Fitting a helical minibinder to CopC

The surface covered by this binder is a stretch of beta strands and neighboring loops on CopC, a copper resistance protein from Methylovorus glucosotrophus. It mixes exposed hydrophobic side chains with charged and polar ones, and the 71-residue minibinder lay across it with two helices. Every structure and every effect on binding described here was computed, not measured.

The target sequence: MRFTLARIISSARQPRLFAHDRWMSVCLLLCALLSATPAHAHSRLITAQPRHGEILANSPAQVVLDFSAPVEPAFSRIEILQGDKWSILKETSVQGKRMRGALPRLPPGKHHLRWSILSADGHHQTGTLSFTIRP

The starting binder: SEEVIAELRRKAARLRRAFFRLLDEYLEAESSSSGSSEAEEYIRELREEFRRMYREYLKLRKELRAARRAA

Folding the sequences together gives this model.
């Protein structure tokens, strides 16, 4: 008799807790539906070559940026820091979600890129990327 | 006509150049931002201007496509 109450308490995880959990399940489903899809989601950088912080033996010929959404070619650019000034990469291309930029031959040391995109929904985003070329 | 097509191309090129001048201003403001509410409002206004310029560019592209089909 003395342990019967403890067993009843330990089985307080009974299905009766599920009775009001139906309302919580409806709320969770509604939250998921409300949080699903903004078509307003910003494009974000998914991958980069070179990767941010990568250490390379040789000067890479290009940078390749993959985004989560299509990029508007007319309003996108990549820049490289030369001294204290940003220079626009002259040969850039966009194919859907992928942006490429031709790089000049770079000396050993740390290099900085700055990318700017306009996604097809009209949102503007910027970011930076650095890599190092070993001596 | 070819004159209409050329005028629309010139308008689109001017708009694109204006966009990149504004982008330079945005990047400068972002890098020197103090984090104040005034600085954040200015940056937000610049973002709104990017969207307006892009919408205008899309209109010019649509007009250009229509002019080319009519030629």
């Amino acid at each position: 008799m003395r342990f019967t109450l403890a067993r009843i308490i330990s089985s307080a995880r009974q299905p009766r807790l599920f009775a009001h959990d139906r309302w919580m399940s409806v709320c969770l489903l509604l939250c998921a539906l409300l949080s699903a899809t903004p078509a307003h989601a910003h494009s974000r950088l998914i991958t980069a070559q070179p990767r941010h912080g990568e250490i390379l033996a040789n000067s890479p010929a290009q940078v390749v940026l993959d985004f989560s959404a299509p990029v508007e070619p007319a309003f996108s650019r990549i820049e490289i820091l030369q001294g204290d000034k940003w220079s626009i990469l002259k040969e850039t291309s966009v194919q859907g979600k992928r942006m490429r930029g031709a790089l000049p031959r770079l000396p050993p040391g740390k290099h900085h890129l700055r990318w700017s995109i306009l996604s097809a929904d009209g949102h503007h985003q910027t970011g930076t990327l650095s890599f190092t070329i070993r001596p | 006509s070819e004159e209409v097509i050329a005028e629309l191309r010139r308008k689109a090129a001017r708009l694109r150049r204006a966009f990149f001048r504004l982008l330079d201003e945005y990047l400068e403001a972002e890098s020197s931002s103090s984090g104040s509410s005034e600085a954040e409002e200015y940056i937000r206004e610049l973002r709104e201007e990017f969207r307006r310029m892009y919408r205008e560019y899309l209109k010019l592209r649509k007009e250009l496509r229509a002019a080319r089909r009519a030629a």

The binder's first helix ran from the target's loop residues A74 and F75 to its strand residues R77, R114, H124 and T126. The second helix covered the target's E72, L118 and G122. Each design was made from the parent, meaning the best binder up to that point, and compared with it.

The first design combined L23Y and R51Q. Binder L23, on the first helix, rested against target R77, S116 and H124, while R51, on the second, only grazed G122 and H123. Predicted binding was much weaker. The tyrosine reached target T126 and the glutamine hydrogen bonded to H123, but the whole binder shifted. The larger ring may not have fitted the leucine's space, though the two edits cannot be separated.

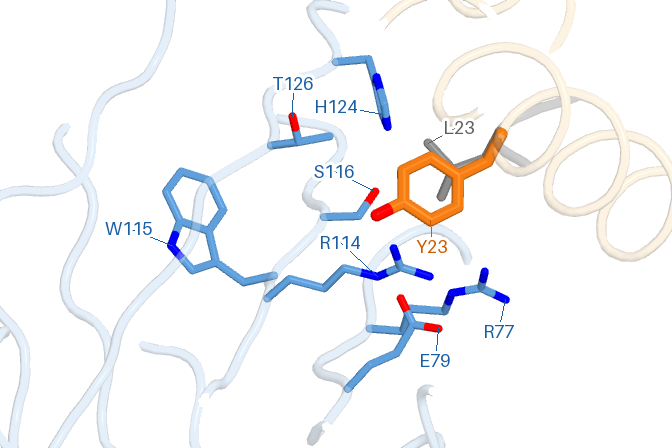
L23Y near target R77, S116, H124 and T126, with the old binder laid onto the new pose, the old side chain gray, the new one orange and target residues blue. These views use one predicted model apiece and draw its polar contacts as dashes; the discussion ignores those that don't recur across predictions.

Next, L23H changed the same leucine, and F50S replaced a second-helix phenylalanine that leaned on target H124. The pair was predicted to destabilize the complex greatly. The binder could no longer be placed reliably, perhaps because both edits took hydrophobic cover away from H124.

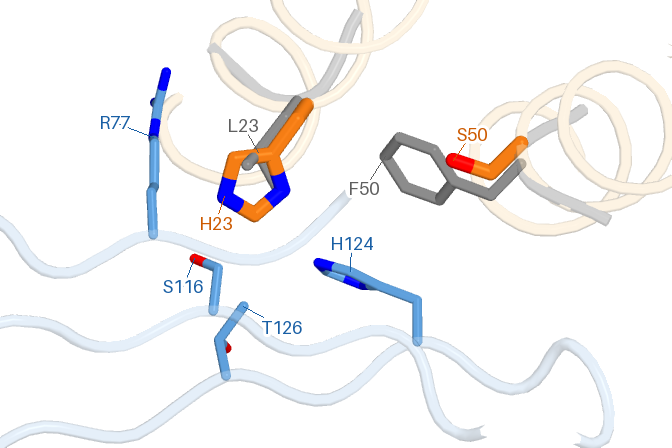
L23H and F50S laid onto the parent's pose, with target R77, S116, H124 and T126.

Another design paired L27F with Y54M. Binder L27 touched target R114 and T126, while Y54 hydrogen bonded to E72 and lay against F75, L118 and G122. Predicted binding was essentially unchanged, and the parent stayed. The phenylalanine kept the leucine's partners. The methionine held only L118 and G122, but binder Y57 picked up a hydrogen bond to E72, so gains and losses may have balanced.

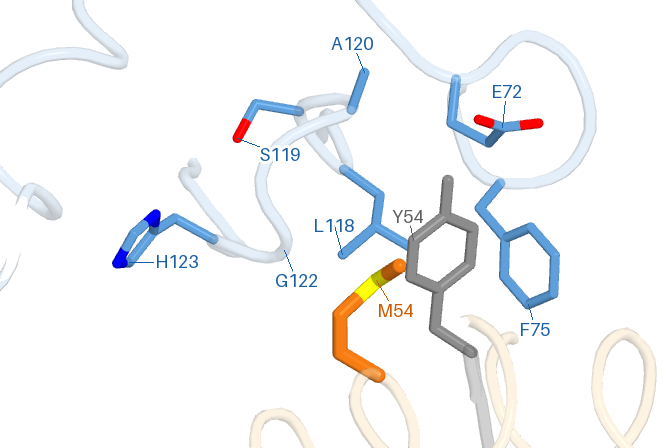
Y54M among target E72, F75, L118 and G122.

R16I replaced a first-helix arginine that lay on target A74 and F75 and hydrogen bonded to the A74 backbone. This edit was predicted to stabilize the complex, and it was carried forward. Isoleucine gave up the hydrogen bond but kept both neighbors, and binder Y54 gained contact with target A120. A compact hydrophobic side chain probably suits an alanine and a phenylalanine better than a flexible, charged one does.

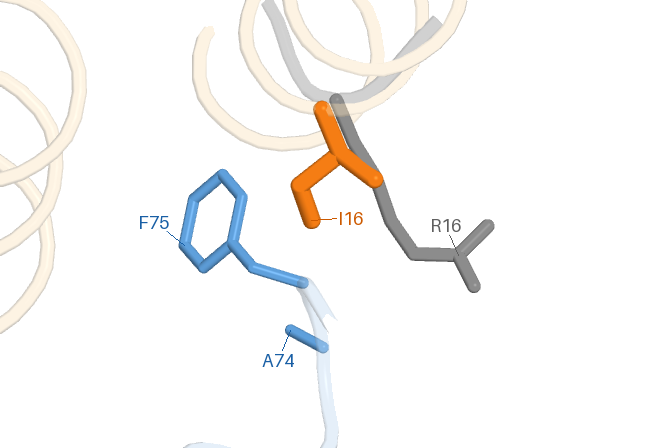
R16I beside target A74 and F75.

On this new parent, L23K put a lysine where leucine had met target R77, S116 and H124. The result was far weaker predicted binding. The lysine formed a salt bridge with target E79, but it also sat near the positive R77 and R114, and binder D24 lost its salt bridge to R77. The new charge pair apparently could not pay for the disruption around it.

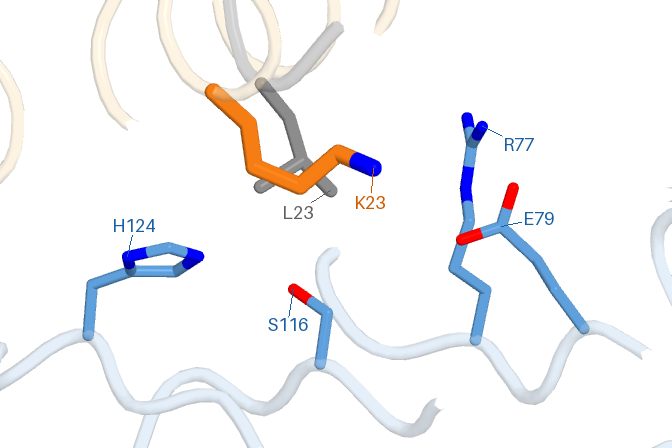
L23K with target R77, E79, S116 and H124.

F20W enlarged a first-helix ring that lay along target A74, F75, S76 and R77. Predicted binding fell sharply. The tryptophan kept all of these but A74, and the binder moved on the target, suggesting that the site had little room for a double ring.

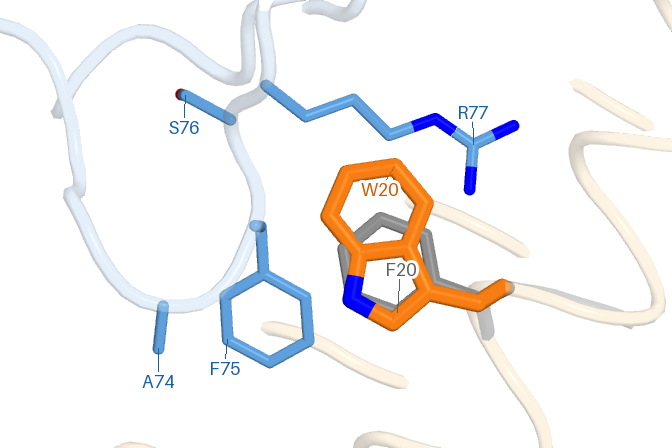
F20W near target F75, S76 and R77, with the old binder laid onto the new pose.

L23E and R51L came together. In the parent, L23 sat by target R77, S116 and H124, and R51 hydrogen bonded to H123. The complex was predicted to be much less stable, and no dependable placement emerged. A glutamate might seem a natural partner for R77, but burying a charge means stripping away its water, which may have cost too much. Losing the R51 hydrogen bond could also have contributed.

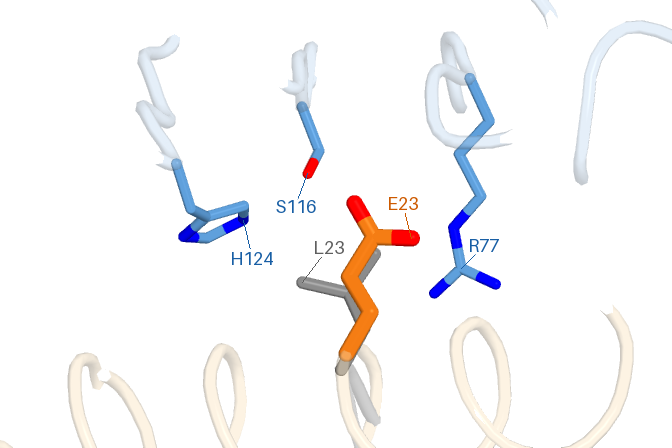
L23E laid onto the parent's pose, beside target R77, S116 and H124.

Y54M was then made alone. The parent's tyrosine hydrogen bonded to target E72 and the A120 backbone, and also touched F75, L118 and G122. The edit was predicted to destabilize the complex severely. Methionine kept much of the packing but lost F75 and the hydrogen bonds, so the polar ring probably mattered. In the earlier pairing, L27F or the substitute bond from Y57 may have masked the cost.

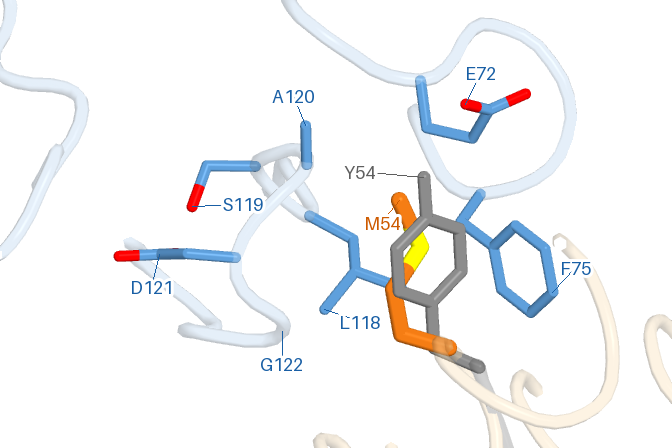
Y54M with target E72, F75, L118, A120 and G122.

R61Q changed a second-helix arginine that formed a salt bridge with target E72. Predicted binding held about level, and the edit was not kept. The glutamine made no lasting contact, which suggests that the bridge was worth little, as is common for charge pairs exposed to water.

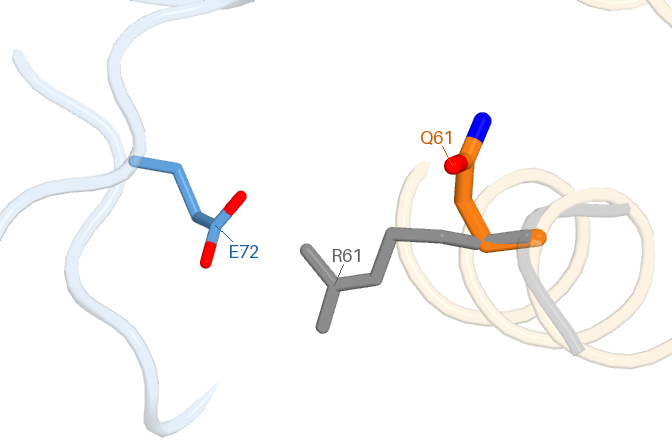
R61Q near target E72.

D24A changed the first-helix aspartate that formed a salt bridge with target R77. Here predicted binding was much weaker, and the binder's position became uncertain. This bridge may hold R77 in place where binder F20 and L23 meet it. Salt bridges that look alike in a model can differ greatly in value.

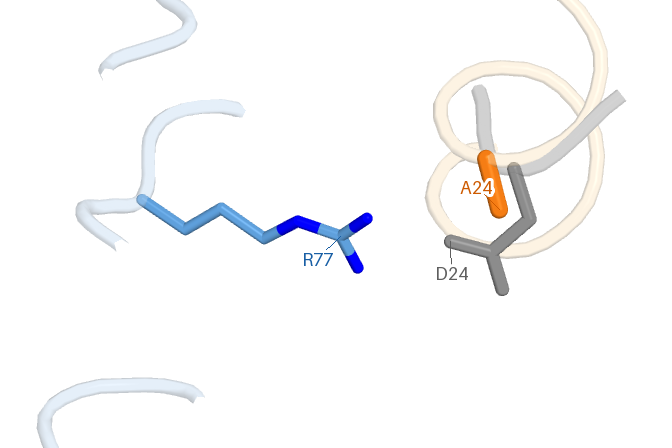
D24A laid onto the parent's pose, next to target R77.

The next design joined E3A, at a first-helix position with no steady hold on the target, to L27F, where leucine touched target R114 and T126. Predicted binding was stronger, and both edits entered the parent. F27 kept the same partners, while binder L23 lost touch with R77 and H124. A flat ring can lie well against an arginine, making L27F the likelier cause, but it was never tested alone.

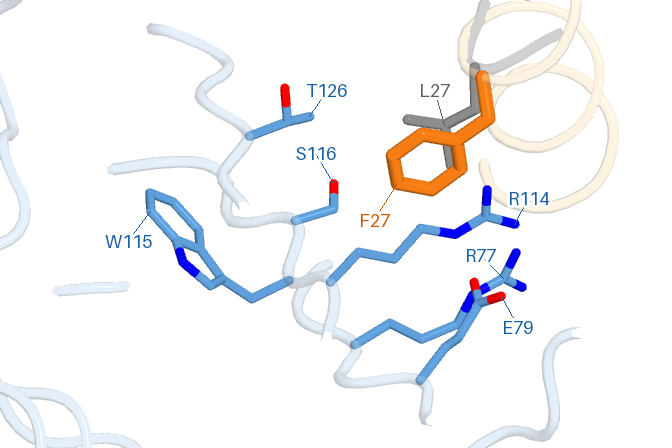
L27F with target R114, T126 and nearby strand residues.

F19I and E49V followed. Binder F19, on the first helix, rested on target F75, whereas E49, on the second, had no regular partner on CopC. Together they were predicted to weaken binding greatly, leaving no trustworthy bound arrangement. The loss of contact between the aromatic rings is a plausible cause, though E49V may have played a part.

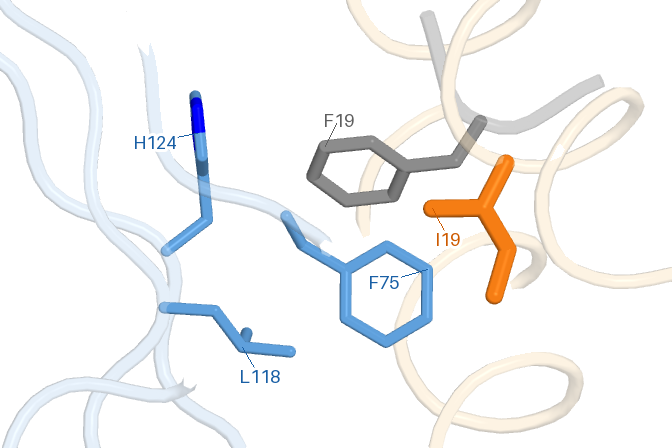
F19I near target F75, L118 and H124.

Y26T was combined with Y54M. Binder Y26, on the first helix, covered target H124 and T126, and Y54 still made its hydrogen bonds to E72 and the A120 backbone. The predicted complex was far less stable. Threonine made no steady contact, and methionine retained only L118 and G122. Both losses probably counted.

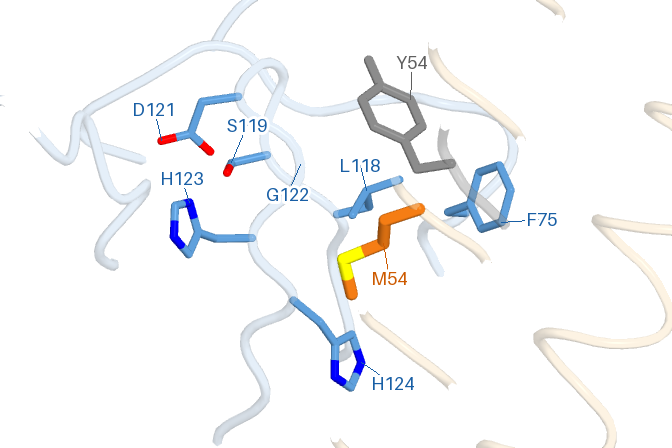
Y54M beside target F75, L118 and G122.

F19L, a single edit, returned to the binder ring that touched target F75. Predicted binding dropped steeply, and the binder could not be docked with confidence. Leucine is hydrophobic, as was the earlier isoleucine, so this position seems to need the size or flat face of phenylalanine as well.

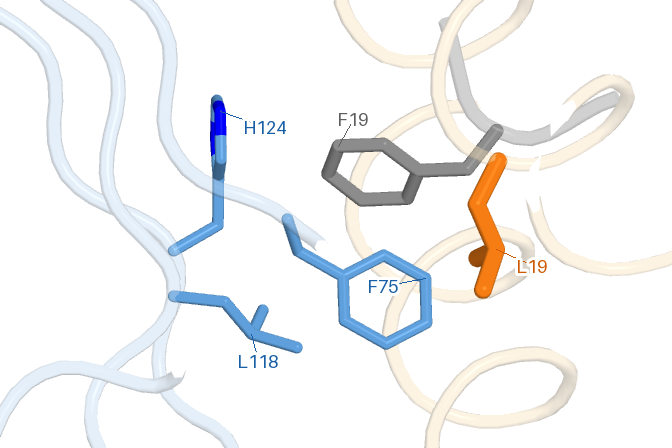
F19L laid onto the parent's pose, with target F75, L118 and H124.

L15I and Y54H were tried together. Binder L15, on the first helix, had no stable target contact, while Y54 hydrogen bonded to target E72 and A120 and touched F75, L118 and G122. The pair was predicted to stabilize the complex and became part of the parent. Histidine kept the E72 hydrogen bond and made another to the G122 backbone. It let go of F75, which I15 now touched. Unlike methionine, histidine preserved the tyrosine's polar role, which may explain the difference, although neither edit can take the credit alone.

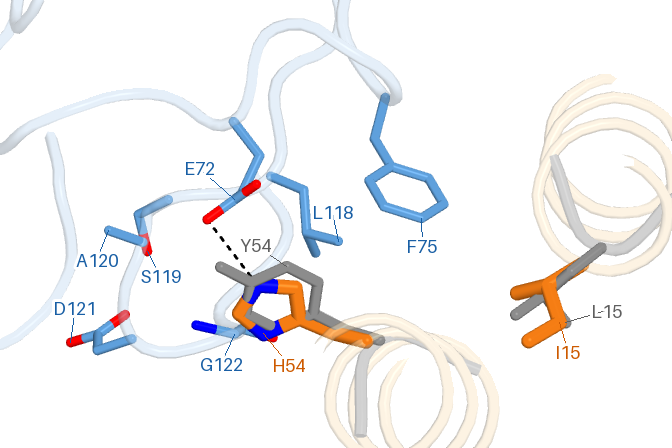
Y54H and L15I with target E72, F75, L118, A120 and G122.

Y26K replaced the binder tyrosine lying over target H124 and T126. Much weaker binding was predicted, with no reliable placement to inspect. Lysine lacks a broad ring, as did the earlier threonine, and presumably could not cover this part of the strand.

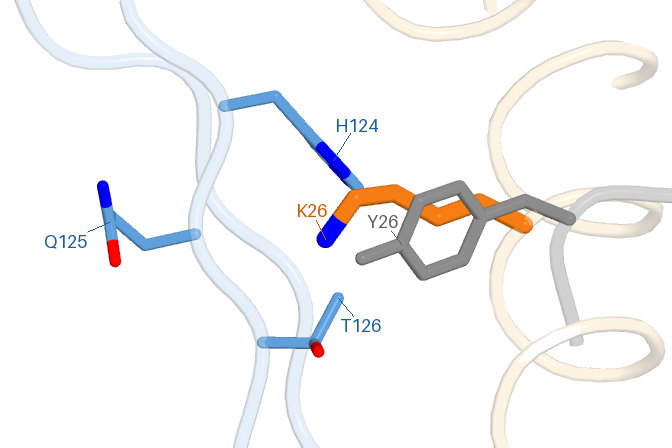
Y26K laid onto the parent's pose, by target H124, Q125 and T126.

Y26I changed that tyrosine again, alongside F50L at the binder phenylalanine that also touched target H124. These edits were predicted to destabilize the complex substantially. L50 still reached H124, but I26 had no steady partner. Binder L23 also lost target S116, and H54 lost A120. The result fits a need for a ring at position 26, though F50L may share the blame.

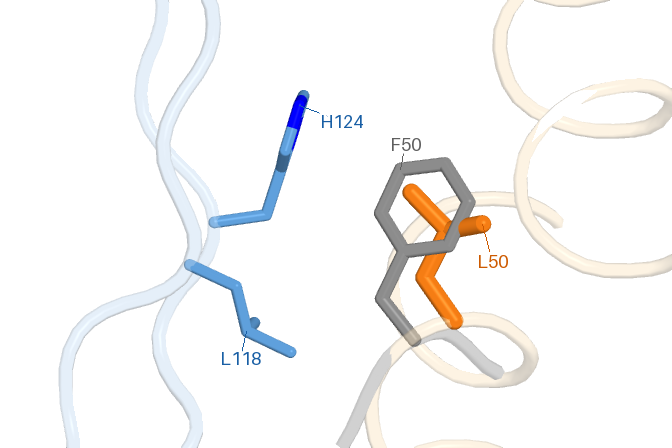
F50L near target L118 and H124.

The best design overall carried E3A, L15I, R16I, L27F and Y54H. Its predicted binding was far stronger than that of the starting binder, and its interface was modelled with confidence.

Its sequence: SEAVIAELRRKAARIIRAFFRLLDEYFEAESSSSGSSEAEEYIRELREEFRRMHREYLKLRKELRAARRAA

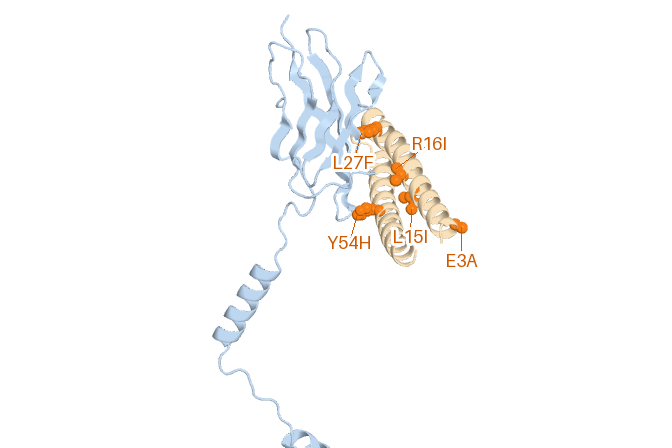
The whole final complex, with the target pale blue, the binder pale orange and the side chains that differ from the start as orange spheres.

The predictions favor a binder that surrounds target A74 and F75 with hydrophobic side chains: isoleucine at 16 and phenylalanines at 19 and 20, joined by I15 and Y57. Over the strands they favor aromatic rings, with Y26 and F50 on target H124 and probably F27 against R114 and T126. The polar anchors appear to be an aspartate at 24, paired with target R77, and a ring at 54, histidine or tyrosine, that can hydrogen bond to E72 and the nearby loop backbone. The salt bridge from binder R61 seems dispensable.

The same predictions argue against replacing the binder's rings at 19 and 26 with non-aromatic side chains, enlarging 20 to tryptophan, or giving up the polar bonds at 24 and 54. At 23 they favor keeping leucine over a bulkier, polar or charged residue, even with the target's charges so close by.